Designing a minibinder against a Shewanella outer membrane beta-barrel protein

The target is an outer membrane protein beta-barrel domain-containing protein from Shewanella. Its sequence, which may be one domain of the protein, is: MKKLSLVAVSLLSALVAGQASAAADTTGFYVGGALNRVAVDVFDDSDTGTGFGVYGGYNFNEWFGLEANLFATADLGDSDTDVTAGALTFTPKFTLQINDMFSAYAKVGVASMAMNFDGFGFDEDFTGFGWTYGVGINAAVTEHLNVRFSYDVTTGDLDADHSYLNVNDIDTDMKQLAIGVHYQF

The site is a largely hydrophobic surface of beta strands with neighboring loops. The starting design is a 63-residue minibinder that meets it with two helices: NIEYSQREFIETVKEAAELALSVLRRFLEEFGIDGKEEIEDFFEDMVDDPIADMEKAFEELNQ

Predicted structure:
């Protein structure tokens, strides 16, 4: 967690240091994929592991777009448990151009969240709705090819899918540091 | 042929990762970011670990 926080703070500092923008025209649809380091926090416990995602959206102009993102983790658990997590998010995205290649963005929106826990004789699915927000750097490598570095937080309360277990209101945070590539049409 | 498709997918992911890491290095250099070696190492590990796991999983499936 210390290295993830250090990387996140360093990237946020670079965003704050960004000044005066040159416009980059990115109007249109985009689609891409990402690799993630994911930390899932449930009550004061945290599990960290690898994830991946696909994302796409539409940029209406240089500063505004809408994005959908779907990510899932590999097993985050230890030798006694299996834990996987994921979310589907929908976010308005707001972009500030830094120069011809680099831009910074923030996104905020809604999430449909899921987690599976398998251990200690339990195999339970947890689902819920929540909020997501994130920031990132986009690099326009060509007119169409883009690279992205992002930090996202998705948070919500999850409930067990089996009513007879009566496990509800599980406060869950999913923190992602990601690197992605996408094609802008 | 499943083995060909697996190899093509892994190579595509590796090429995308190399591109993304090169862009990261350019960003860190252009903006003079302190701790760039630590940031580069973190993202290199973040990319290399899942690729290595995927290669290992495919080898086990193909035995």
């Amino acid at each position: 967690m210390k290295k993830l926080s250090l990387v996140a703070v360093s990237l946020l500092s670079a965003l704050v240091a960004g000044q005066a923008s040159a416009a980059a025209d990115t109007t249109g649809f985009y689609v891409g994929g990402a690799l993630n380091r994911v930390a899932v926090d449930v009550f004061d416990d945290s599990d960290t592991g690898t994830g991946f995602g696909v994302y796409g959206g539409y940029n209406f102009n240089e500063w505004f777009g809408l994005e959908a993102n779907l990510f899932a983790t590999a097993d985050l658990g230890d030798s006694d448990t299996d834990v996987t997590a994921g979310a589907l998010t929908f976010t308005p995205k707001f972009t500030l151009q830094i120069n011809d290649m680099f831009s910074a963005y923030a996104k905020v929106g809604v999430a449909s969240m899921a987690m599976n826990f398998d251990g200690f004789g339990f195999d339970e699915d947890f689902t819920g709705f929540g909020w997501t927000y994130g920031v990132g750097i986009n690099a326009a490598v060509t007119e169409h090819l883009n690279v992205r570095f992002s930090y996202d937080v998705t948070t919500g309360d999850l409930d067990a899918d089996h009513s007879y277990l009566n496990v509800n209101d599980i406060d869950t945070d999913m923190k992602q540091l990601a690197i992605g590539v996408h094609y802008q049409f | 042929n499943i083995e060909y498709s697996q190899r093509e997918f892994i190579e595509t992911v590796k090429e995308a990762a190399e591109l993304a890491l090169s862009v990261l290095r350019r960003f860190l250099e252009e903006f003079g970011i302190d701790g760039k070696e630590e940031i580069e190492d973190f993202f290199e590990d973040m990319v290399d670990d899942p690729i290595a796991d995927m290669e290992k999983a495919f080898e086990e499936l193909n035995q």

Helix 1 of the binder lies across target strand residues I137, L145, V147 and F149 and reaches the loop around N99. Helix 2 covers target L177 and I179 and extends to L35, N36, R37 and T50. All structures and outcomes here reflect how a structure prediction model sees the interface, and none is a laboratory measurement. Each variant is made from, and compared with, the current lead, which at first is the starting design.

The first variant combines F43I and M46I in helix 2. Binder F43 rests on target L177 and I179, and binder M46 on target N36, R37, A178 and I179. The pair is predicted to be strongly deleterious. The model cannot place the binder with confidence. Shorter, beta-branched isoleucines may fill this space poorly, though neither substitution can be blamed alone.

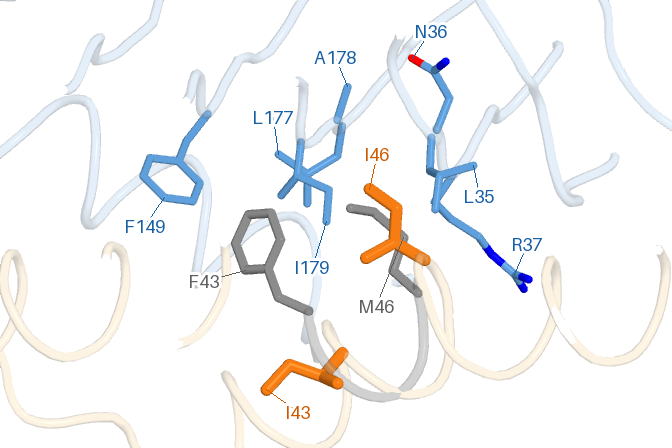
F43I and M46I near target R37, L177 and I179, with old side chains gray, new ones orange and target residues blue. In every panel, a dashed line is a polar contact in that particular model; the text goes by what most predictions agree on, which may be fewer bonds.

I33Y changes a binder loop residue with no steady target contact, while M46S replaces the methionine lying against target N36, R37, A178 and I179. By the model, this variant is far less likely to bind. No reliable pose emerges. Serine probably leaves the methionine's space empty, although the tyrosine may also contribute.

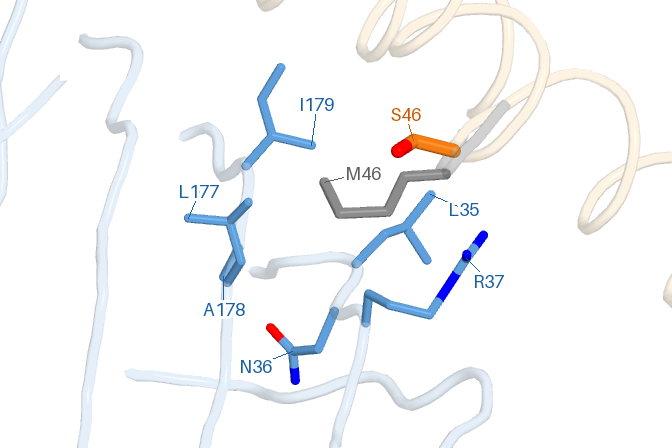
M46S, overlaid on the lead's pose, with target N36, R37, A178 and I179.

V23E alters a helix 1 valine that sits against target M101, V147 and F149, and comes with E38D, in helix 2 without a steady contact. The combination is computed to be highly unfavorable, leaving the binder's position uncertain. The cost of burying a carboxylate among nonpolar side chains is a plausible cause.

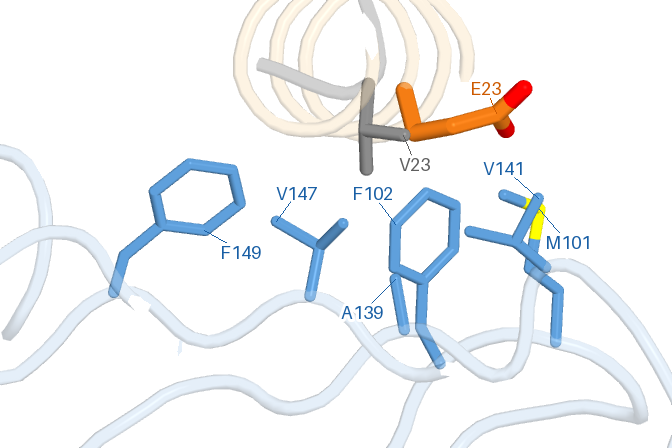
V23E, overlaid on the lead's pose, with target M101, V147 and F149.

F27N and F42R replace a phenylalanine in each helix. The first touches target F102 and I137, the second target R37 and L177. The predicted effect is severely deleterious, with no trustworthy pose. Both substitutions give up hydrophobic surface, and the new arginine might also repel target R37.

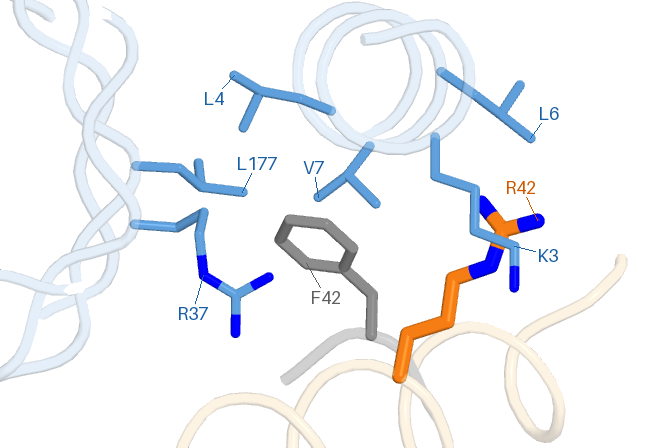
F42R, overlaid on the lead's pose, with target K3, L4, V7, R37 and L177.

In helix 1, A16L enlarges an alanine that grazes target V181, and F27T replaces the ring lying on target F102 and I137. The model finds binding much less likely and does not settle on a placement. Threonine may be too short to cover the ring's patch, though a role for the leucine cannot be excluded.

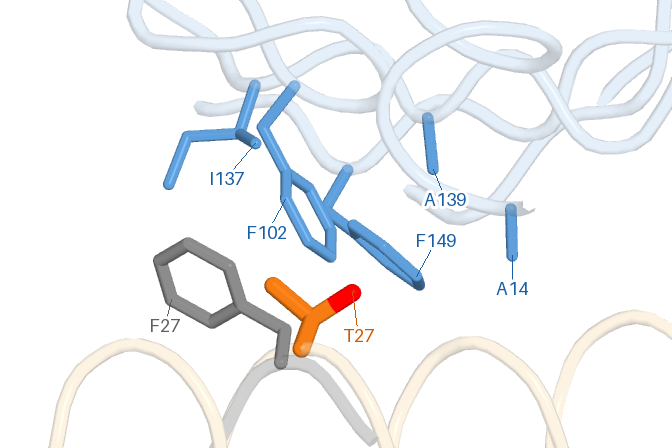
F27T with target F102, I137 and F149.

F27M changes the same ring on target F102 and I137, alongside V47L, at a helix 2 valine that only brushes target L35 and I179. Together they are computed to be unfavorable. Binder M27 keeps the ring's partners and adds target F149, and binder L47 settles onto target L35 and I179, but binder A20 loses target V147 and I179. The new side chains may nudge helix 1 out of its close fit, so local gains need not improve the whole.

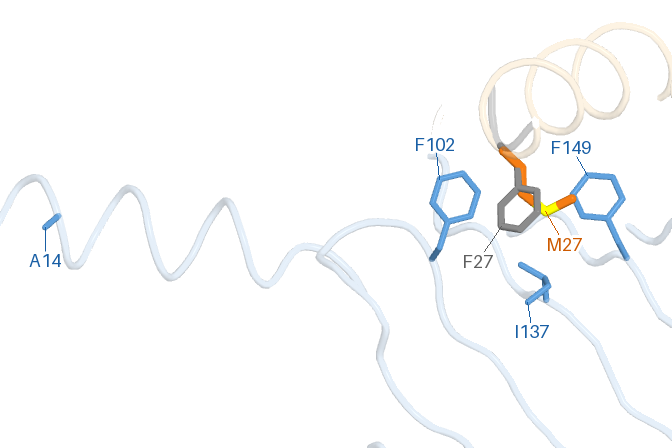
F27M with target F102, I137 and F149.

V23A trims the binder valine against target M101, V147 and F149, while F43L replaces the ring over target L177 and I179. This variant is far less likely to bind, by the model, and has no dependable pose. Both side chains remain nonpolar but shrink, suggesting that filling the space matters as well as hydrophobicity.

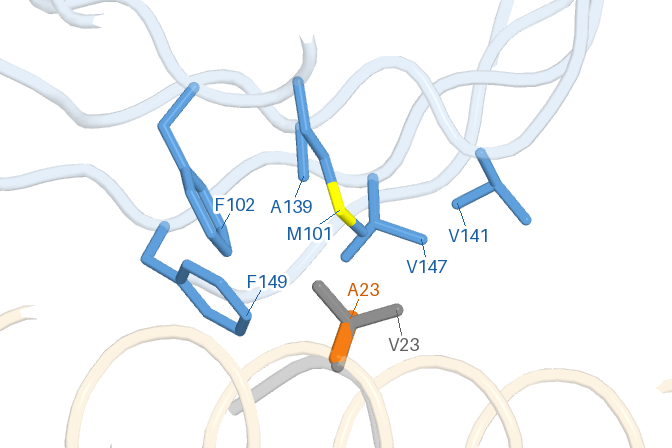
V23A, overlaid on the lead's pose, with target M101, V147 and F149.

A16R and L19P both fall in helix 1, where the alanine skims target V181 and the leucine leans on target L145 and V147. They are predicted to be strongly deleterious, and the model cannot locate the binder reliably. Proline lacks the backbone NH needed for helical hydrogen bonding and probably distorts the helix.

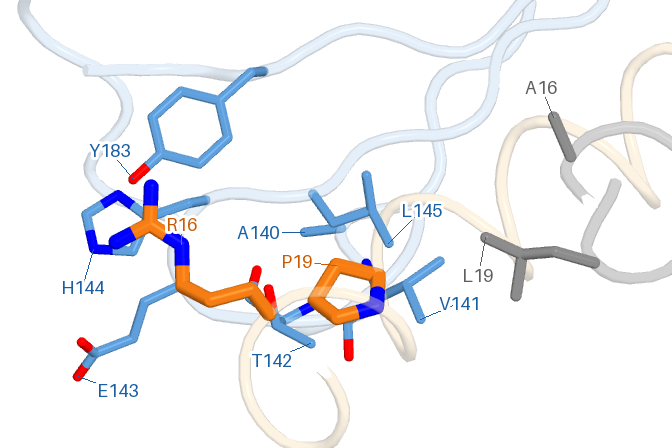
A16R and L19P, overlaid on the lead's pose, with target V141, E143, L145 and Y183.

P50T and D53S lie in helix 2. The proline contacts target L35 and T50, and the aspartate has no steady partner. The pair is predicted to be beneficial and becomes the current lead. Binder T50 keeps the proline's contacts, binder S53 hydrogen-bonds to target T50, and binder V13 now meets target L35. Either the new bond or a more regular helix could explain the gain.

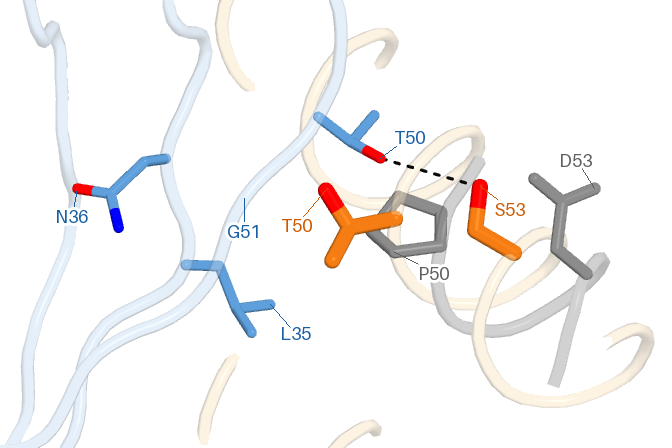
Binder P50T and D53S with target L35, N36, T50 and G51.

V23I and E30W enlarge two helix 1 residues. The valine nestles against target M101, V147 and F149, and the glutamate hydrogen-bonds to target N99 while touching F102. This pairing is computed to be very unfavorable, and the binder's placement is unresolved. Isoleucine may overfill a snug site, or tryptophan may forfeit the hydrogen bond and crowd the target loop.

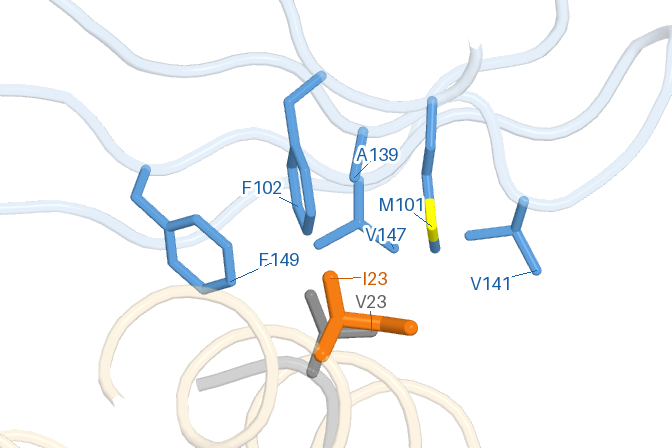
V23I with target M101, F102, V147 and F149.

F43Y, on its own, adds a hydroxyl to the helix 2 ring on target L177 and I179. By the model, the variant is more likely to bind, and it is carried forward. Tyrosine touches the same residues, so the gain belongs to this substitution but the contacts do not explain it.

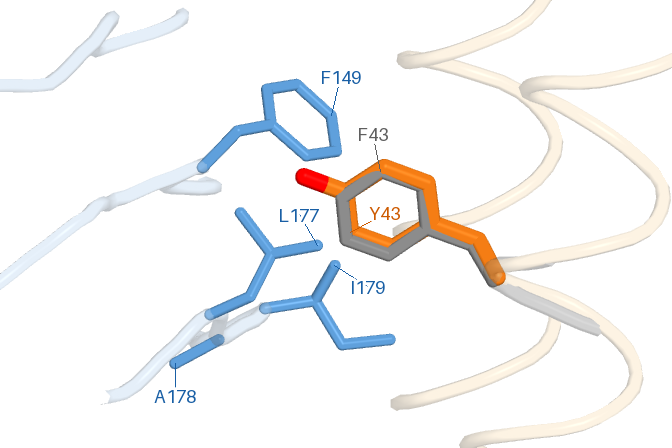
F43Y, with the previous binder overlaid on the new pose, beside target F149, L177 and I179.

N1S changes the binder's first residue, which has no steady contact, and T50N replaces the binder threonine resting on target L35 and T50. The result is computed to be favorable, and both join the current lead. Binder S1 still has no partner, whereas binder N50 keeps the threonine's contacts and hydrogen-bonds to the backbone of target N36. That bond is the likelier cause, though the substitutions are not tested separately.

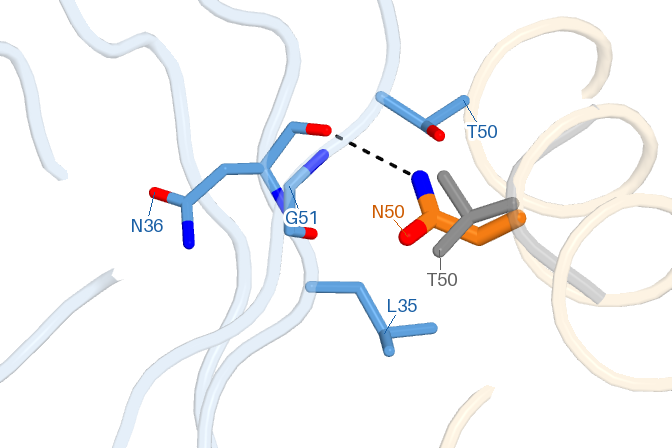
Binder T50N, with the previous binder overlaid on the new pose, beside target L35, N36 and T50.

F31L replaces a helix 1 ring touching target I98 and F102, and D49P a helix 2 aspartate that forms a salt bridge with target R37. The model rates binding far less likely and offers no firm pose. Proline cannot keep the charge pair and may bend the helix, while leucine may cover less of the ring's patch.

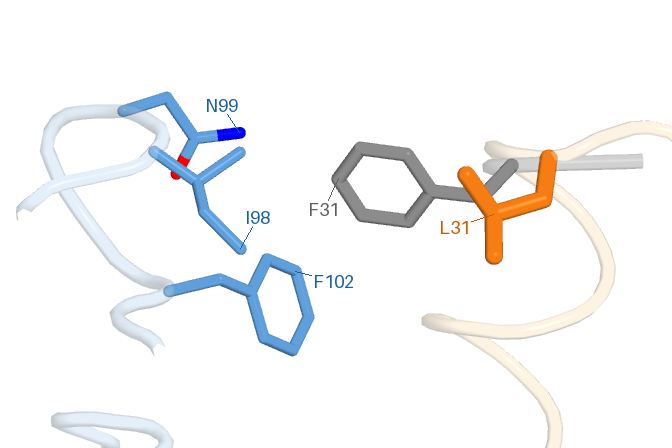
F31L with target I98, N99 and F102.

F31P changes that same ring on target I98 and F102, and F42Y alters a helix 2 phenylalanine that now lies against target K3, L4, V7 and L177. The variant is predicted to be deleterious. Binder P31 makes no lasting contact, binder E30 loses target N99 and F102, and binder Y42 meets target R37 and L177. Proline probably loosens this end of helix 1, though the tyrosine's shift may also matter.

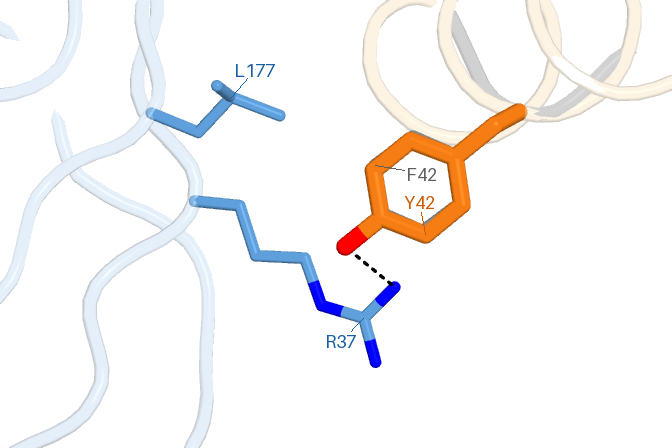
F42Y, with the previous binder overlaid on the new pose, beside target R37 and L177.

A16R returns, this time with L24I. In helix 1, the alanine just reaches target V181 and the leucine rests on target F149. The predicted effect is about neutral, so the current lead stays. Binder R16 lies against target V181, and binder I24 keeps target F149, which binder F27 now also reaches. However, binder V23 loses target M101 and F149, and binder M46 loses target A178, so gains and losses may cancel. Tolerance of arginine here points to L19P as the earlier problem.

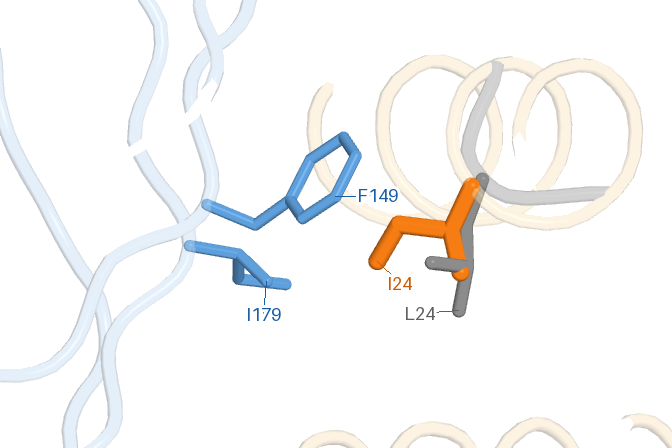
L24I with target F149 and I179.

The best design carries N1S, F43Y, P50N and D53S. By the model, it is far more likely to bind than the starting design, and its interface is confidently predicted. Its sequence is: SIEYSQREFIETVKEAAELALSVLRRFLEEFGIDGKEEIEDFYEDMVDDNIASMEKAFEELNQ

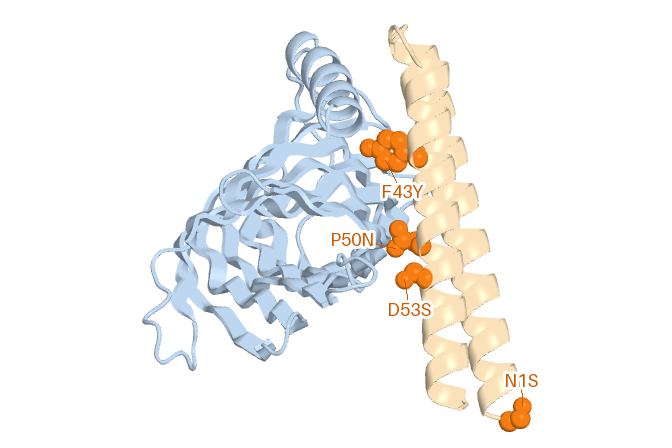
The final complex, with the target pale blue, the binder pale orange and side chains that differ from the start as orange spheres.

For this target, the predictions favor a closely fitted nonpolar core. On binder helix 1, that means L19, a small A20, V23 and L24 over target L145, V147, F149 and I179, with aromatic rings at 27 and 31 around target F102. On helix 2, it means phenylalanine at 42 and tyrosine at 43, touching both target L177 and the target's N-terminal helix, and a long, flexible methionine at 46.

Around that core, the model favors polar side chains with specific partners: binder E30 with target N99, binder D49 with target R37, binder N50 with the backbone of target N36, and binder S53 with target T50. The predictions argue against new prolines within the helices, smaller replacements for the core rings or methionine, and a change of size or charge at binder position 23. These cautions all come from paired substitutions, so each position's share remains an inference.